Researcher: The target is sorting nexin 10a from jawed vertebrates, possibly just one domain of it, and the binder is a 63-residue minibinder.

Target sequence: LQEFISVCVQNPRLHKSDFWHTHIDYEICVHTNSMCFRKKTSFVRRRYSEFVWLRNCLEQNALIIELPRLPPWNPFFSLKNTEQVNQRMKGLQEFLEIVLHTPLLLSDSRLHLFLQSDLSTAKIERCARGKTRYTVAEAIQRSSSGSEEAFSVRGAHLL

Starting binder sequence: GVLRLLERNVAELRAAKGDPARRERVLDRIRSIFGQGPMPPGALTPAEERRLKALVDELRRAA

Where does the binder sit?

Modeller: Mostly on target loops, one carrying Phe19 and Trp20, another running from Trp73 to Lys80, with the target's Arg47 and Arg88 also taking part. The binder's second helix makes most of the contacts, flanked by its other two helices and a loop. All structures here are computed rather than measured, as is every verdict on whether a mutation strengthens, weakens or maintains binding. Each design is made from the best so far, the template, and compared with it.

Researcher: The binder's Asp28, in helix 2, forms a salt bridge with target Lys80. Does mutating aspartate 28 to tyrosine give better affinity than the template has?

Modeller: No, predicted affinity is poorer. The tyrosine lies against target Leu79 and Lys80, but that packing apparently cannot make up for the lost charge pair.

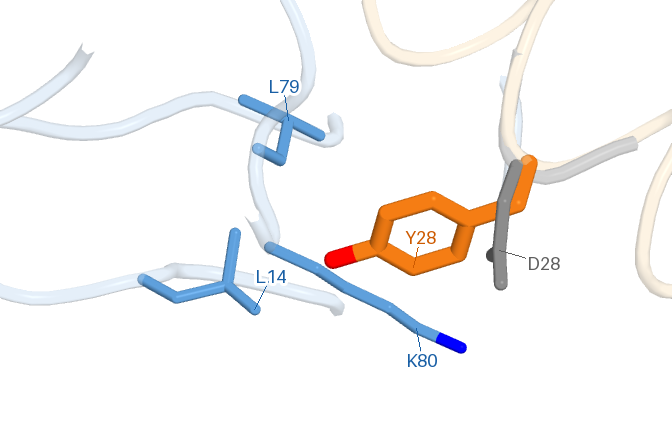
Aspartate 28 to tyrosine, with the old side chain in gray, the new one in orange, and target Leu14, Leu79 and Lys80 in blue. These views use one predicted model apiece and draw its polar contacts as dashes; the text goes by what most predictions agree on, which may be fewer bonds.

Researcher: Gln36, in the same binder helix, touches target Trp73, Phe77 and Arg88, and hydrogen-bonds to Arg88 and the Asn74 backbone. Does glutamine 36 to tyrosine make a better or a worse binder?

Modeller: A far worse one, by prediction. No reliable bound arrangement emerges. A rigid ring probably cannot fit where the slender glutamine does, or reproduce its amide's hydrogen bonds.

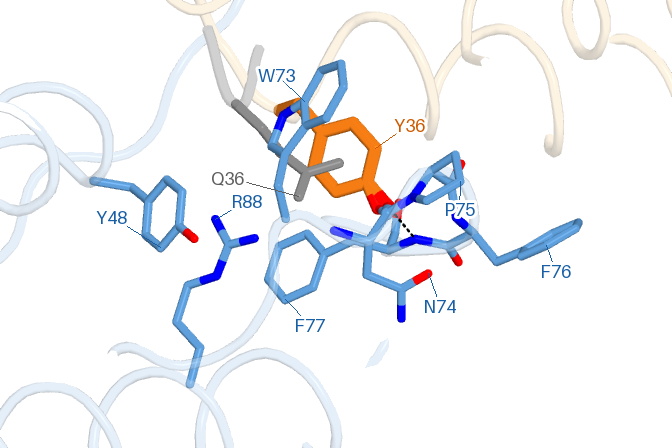
Glutamine 36 to tyrosine, among target residues including Trp73, Asn74, Phe77 and Arg88.

Researcher: The binder's Ser32, also in helix 2, rests on target Ser78 and hydrogen-bonds to the Leu79 backbone. If we change serine 32 to valine, does the binder hold on any differently?

Modeller: Yes, its modelled hold is much weaker. Valine touches target Phe77, Ser78 and Leu79, but the hydrogen bond is gone, and binder Gln36 stops packing against target Arg88. The target backbone here seems to need a polar partner.

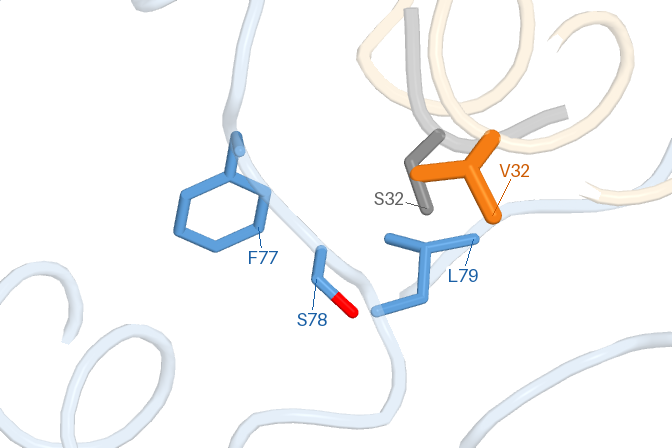
Serine 32 to valine, beside target Phe77, Ser78 and Leu79.

Researcher: Next door, binder Ile33 sits against target Trp73 and Pro75. Is isoleucine 33 to tyrosine expected to enhance or reduce affinity?

Modeller: It is expected to do neither, so the template keeps isoleucine. Tyrosine meets the same target residues, which suggests there is room for a ring but no reward for it.

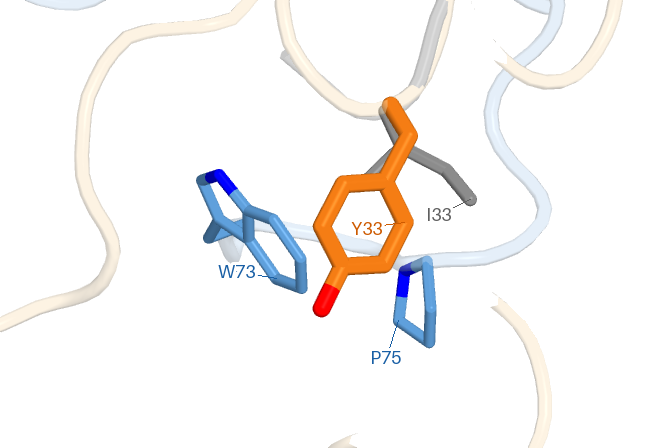
Isoleucine 33 to tyrosine, with target Trp73 and Pro75.

Researcher: Back at binder Ser32, with its hydrogen bond to target Leu79, does serine 32 to leucine improve affinity?

Modeller: No, computed affinity is far poorer, and the binder cannot be placed with confidence. Like valine, leucine offers only hydrocarbon to a backbone group that had a hydrogen-bonding partner, which is the likely problem.

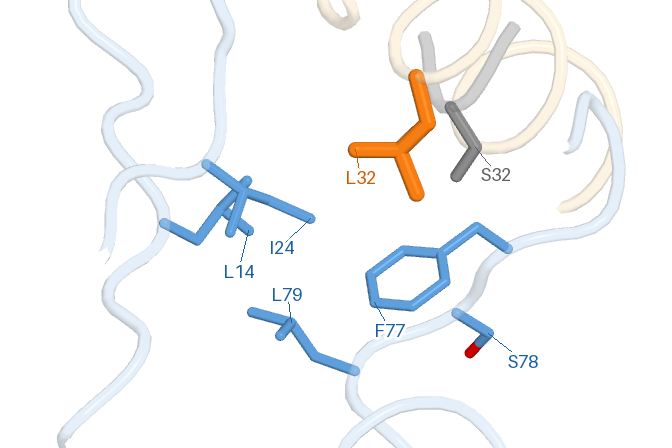
Serine 32 to leucine, with target Leu14, Ile24, Phe77, Ser78 and Leu79.

Researcher: Binder Phe34, in helix 2, leans on target Trp20. Does phenylalanine 34 to methionine make a better or a worse binder?

Modeller: A worse one, by prediction. Methionine finds no lasting contact, and binder Val56 also loses touch with Trp20. The flat, rigid ring probably supports that tryptophan better than a flexible chain can.

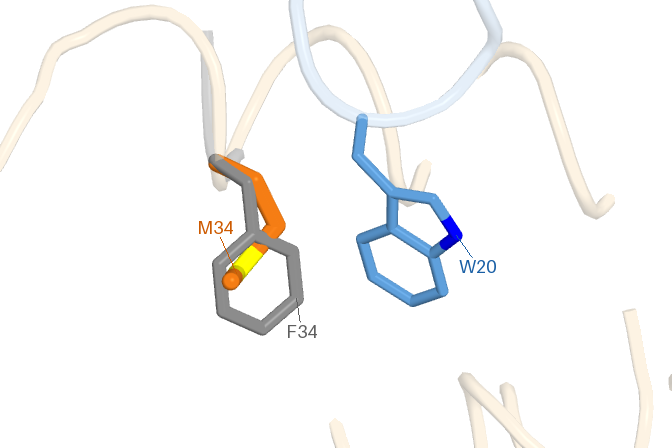
Phenylalanine 34 to methionine, near target Trp20.

Researcher: Binder Asp28 still pairs with target Lys80. If we change aspartate 28 to arginine, does the binder hold on any differently?

Modeller: Yes, its modelled hold is far weaker, and the starting design remains the template. There is no dependable structure to inspect, but charge would explain both designs at this position: tyrosine removes the attraction to target Lys80, and arginine probably turns it into repulsion.

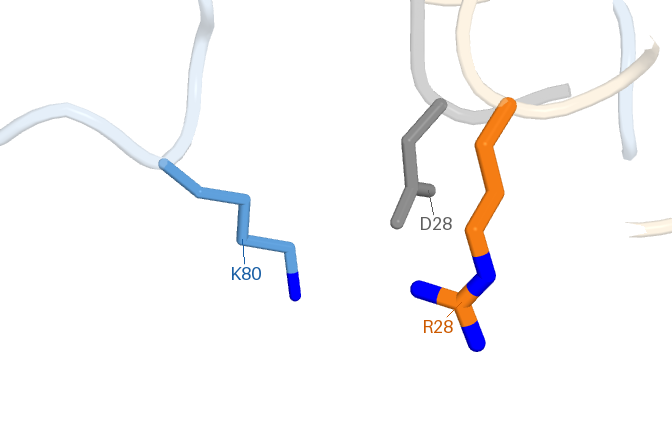
Aspartate 28 to arginine, with target Lys80.

Researcher: Binder Ser32 contacts target Ser78 and the Leu79 backbone. Is serine 32 to aspartate expected to enhance or reduce affinity?

Modeller: It is expected to enhance it, and this design becomes the template. Aspartate keeps the serine's contacts and adds packing against Leu79. Elsewhere, binder Ile30 shifts from target Phe19 to Trp20, binder Pro38 meets target Ser49, and binder Arg31 comes near the like-charged target Lys80. Binder Val2 leaves target Pro75, and binder Gly37 loses its hydrogen bond to target Trp73. Plausibly, a carboxylate both accepts the backbone hydrogen bond well and suits the positive surroundings.

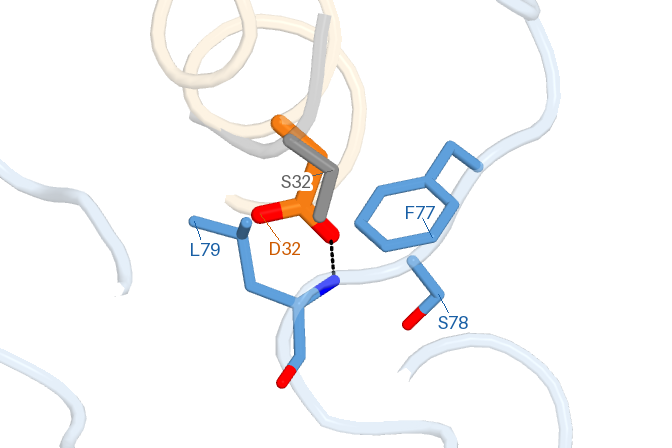
Serine 32 to aspartate, beside target Phe77, Ser78 and Leu79.

Researcher: With binder Asp32 now against target Ser78 and Leu79, does aspartate 32 to asparagine give better affinity?

Modeller: No, predicted affinity is poorer, so aspartate stays. Asparagine makes the same contacts, hydrogen bond included. Since the shapes are so alike, the negative charge is probably what matters.

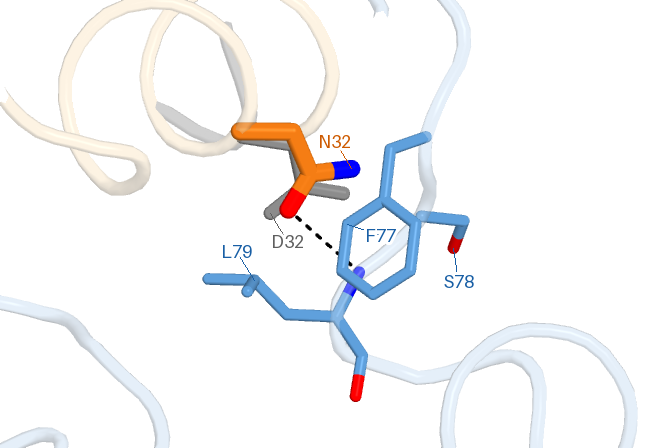
Aspartate 32 to asparagine, beside target Phe77, Ser78 and Leu79.

Researcher: Binder Ile33 still rests on target Trp73 and Pro75. Does isoleucine 33 to arginine make the binder better or worse?

Modeller: Far worse in the prediction, with no convincing bound structure. Tyrosine is tolerated here, so size alone is an unlikely cause. A positive charge probably sits badly on this nonpolar patch.

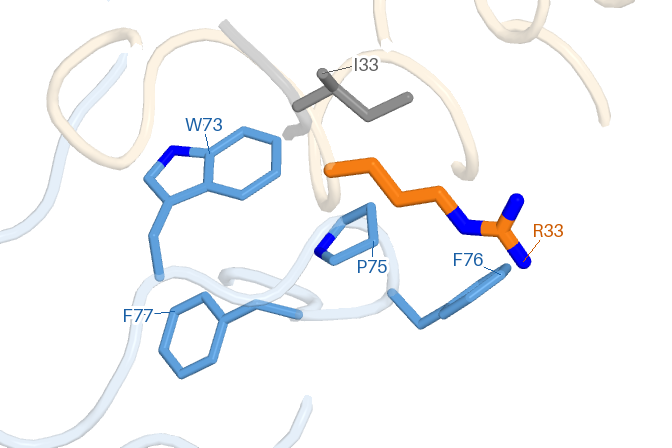
Isoleucine 33 to arginine, laid onto the earlier design's pose, with target Trp73, Pro75, Phe76 and Phe77.

Researcher: If we instead change isoleucine 33 to threonine, against that same target Trp73 and Pro75, does the hold differ?

Modeller: Yes, the binder is predicted to hold on better, and Thr33 joins Asp32 in the template. Threonine preserves the packing and adds a hydrogen bond to the backbone of target Pro75, though binder Pro38 leaves target Ser49. It is branched like isoleucine, and its hydroxyl likely supplies the gain.

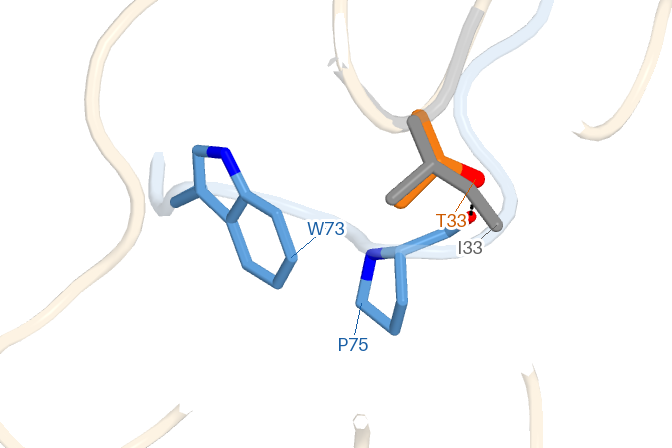
Isoleucine 33 to threonine, with target Trp73 and Pro75.

Researcher: Binder Glu24, in helix 2, has no consistent contact with the target. Should glutamate 24 to lysine enhance or reduce affinity?

Modeller: It is expected to reduce it greatly, and the binder's placement becomes uncertain. Contacts do not explain this. Reversing the charge might weaken longer-range attraction to the site or disturb the binder's own helix.

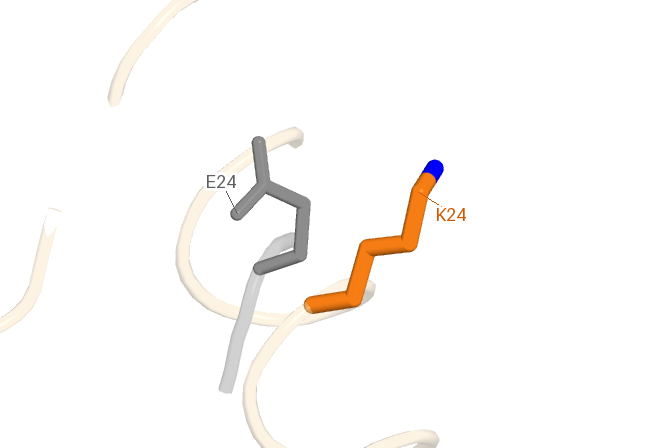
Glutamate 24 to lysine, laid onto the earlier design's pose, with no target residue close enough to draw.

Researcher: Binder Gly35, in helix 2, hydrogen-bonds through its backbone to target Arg47. Does glycine 35 to serine improve on the template's affinity?

Modeller: Yes, computed affinity is better, and Ser35 is carried forward. The backbone bond survives, the new side chain touches target Leu79, and binder Arg31 is no longer close to target Lys80. Serine may fill a small gap while steadying the helix.

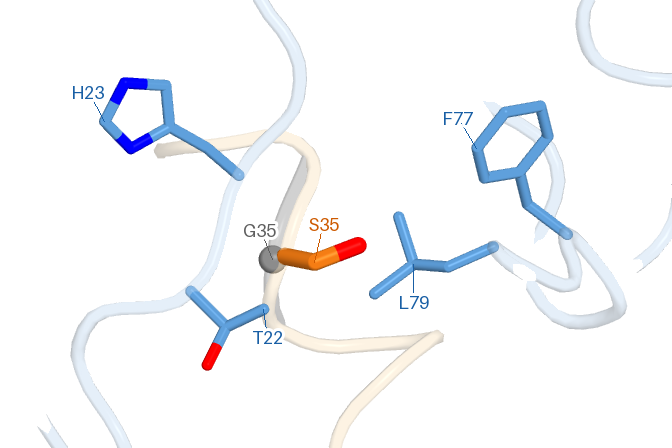
Glycine 35 to serine, with target Thr22, His23, Phe77 and Leu79.

Researcher: In this template, binder Arg60 in helix 3 lies against target Phe19. Does arginine 60 to glutamine make a better or a worse binder?

Modeller: Neither; predicted binding is comparable, and arginine stays. Glutamine also touches Phe19, as binder Ile30 now does. This contact apparently needs no charge.

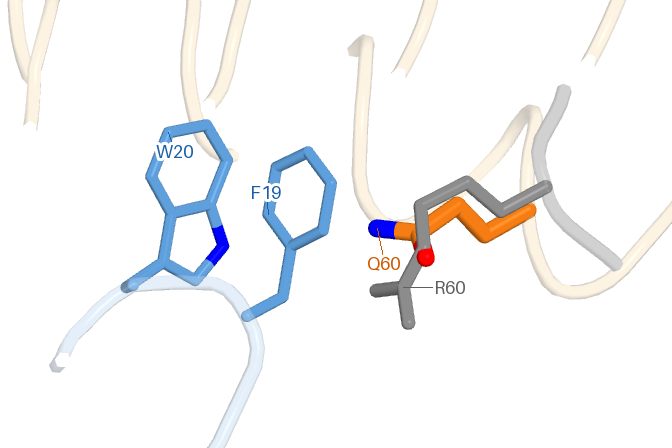
Arginine 60 to glutamine, with target Phe19 and Trp20.

Researcher: Binder Lys53, also in helix 3, rests against target Trp20. If we swap lysine 53 to arginine, does the hold change?

Modeller: Not really; it is modelled as about the same, so lysine stays. Arginine keeps the contact, although binder Ile30 loses its own with Trp20. Either long, positive side chain seems able to lie along the ring.

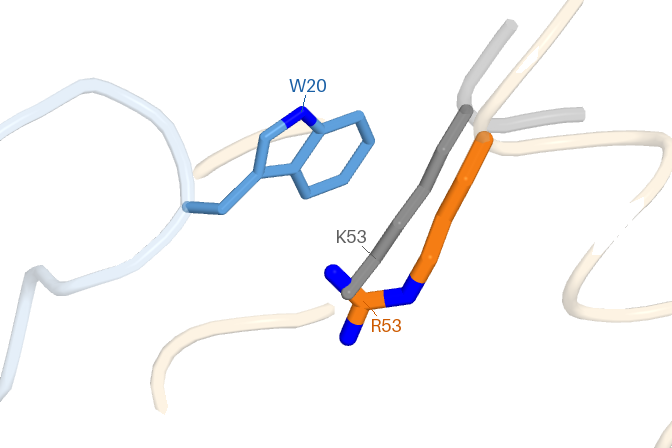
Lysine 53 to arginine, with target Trp20.

Researcher: Binder Gln36 retains its packing and its hydrogen bonds to target Asn74 and Arg88. On the present template, is glutamine 36 to tyrosine expected to enhance or reduce affinity?

Modeller: It is expected to reduce it sharply, again without a credible bound arrangement. The nearby mutations do not appear to relax the need for glutamine's shape and amide.

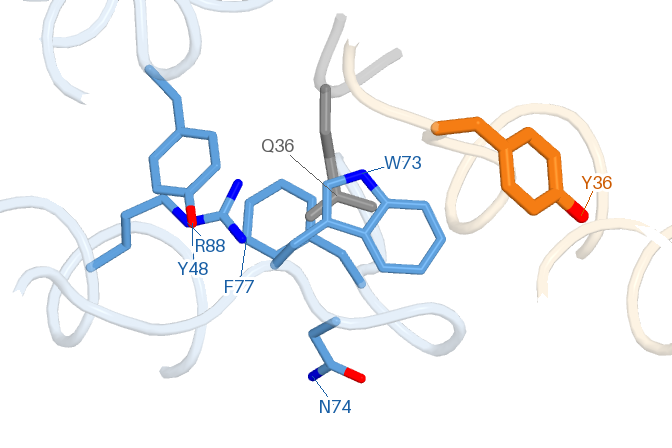
Glutamine 36 to tyrosine, laid onto the earlier design's pose, with target Tyr48, Trp73, Asn74, Phe77 and Arg88.

Researcher: Binder Gly37, in the loop after helix 2, only grazes target Arg47, Ser49 and Trp73. Does glycine 37 to aspartate give better affinity?

Modeller: No, predicted affinity is far poorer, and no clear binding position emerges. Despite the nearby target arginines, there may be no room for a side chain, or the turn may need backbone angles that favor glycine.

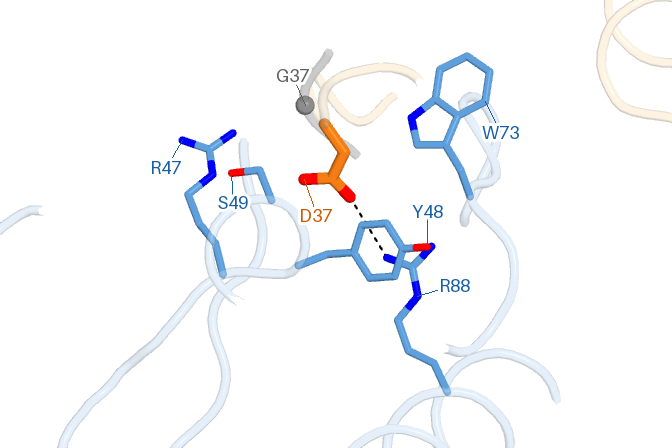
Glycine 37 to aspartate, with target Arg47, Tyr48, Ser49, Trp73 and Arg88.

Researcher: Returning to binder Lys53 on target Trp20, does lysine 53 to glutamate make the binder better or worse?

Modeller: Much worse, by prediction. Glutamate makes no stable contact, and the interface rearranges. Target Trp20 loses binder Phe34 and picks up binder Leu27 and Arg31, binder Val56 leaves target Phe19, and binder Asp28 loses its salt bridge, although binder Val2 regains target Pro75. A shorter, negative side chain is probably a poor partner for the tryptophan's electron-rich ring.

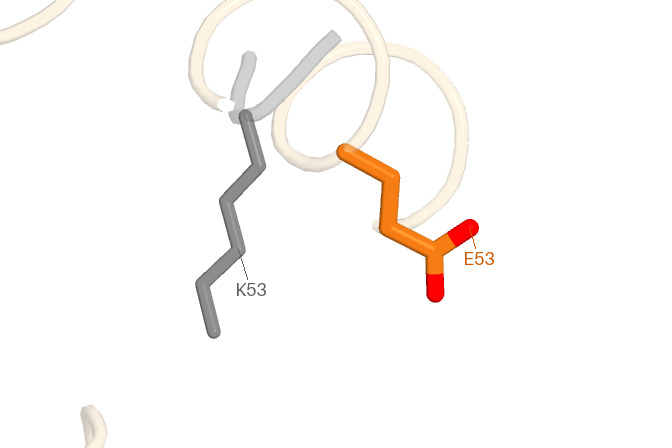
Lysine 53 to glutamate, with the old binder laid onto the new pose and no target residue close enough to draw.

Researcher: Which design is best overall?

Modeller: The one combining serine 32 to aspartate, isoleucine 33 to threonine and glycine 35 to serine. It is predicted to bind far better than the start, with a confidently modelled interface.

Its sequence: GVLRLLERNVAELRAAKGDPARRERVLDRIRDTFSQGPMPPGALTPAEERRLKALVDELRRAA

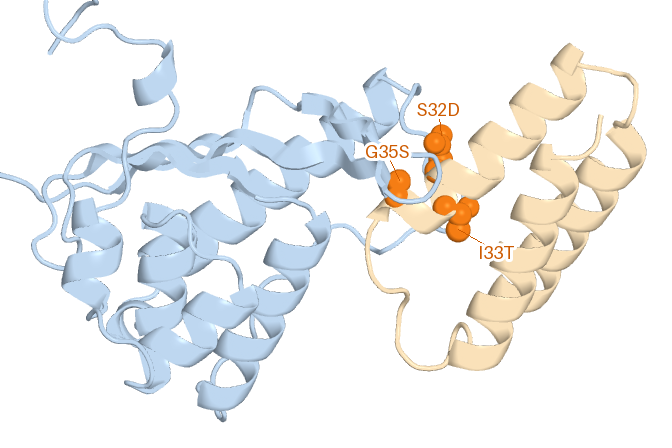
The whole final complex, with the target in pale blue, the binder in pale orange and the side chains that differ from the start as orange spheres.

Researcher: What does this target want from a binder?

Modeller: The predictions favor a second helix that hydrogen-bonds to the target's loop backbone: binder Asp32 to target Leu79, Thr33 to target Pro75, and Gln36 to target Asn74, as well as to target Arg88. Around these, they favor an acidic residue at binder position 28 facing target Lys80, serine at 35 and glycine at 37. Target Trp20 appears best served by an aromatic ring at binder position 34 and a long, positive side chain at 53, while 60 accepts arginine or glutamine.

The predictions disfavor hydrophobic side chains at binder position 32, tyrosine at 28 or 36, and positive charge at 24, 28 or 33. Negative charge has to be placed with care, since it is predicted to help at 28 and 32 but to cost heavily at 37 and 53.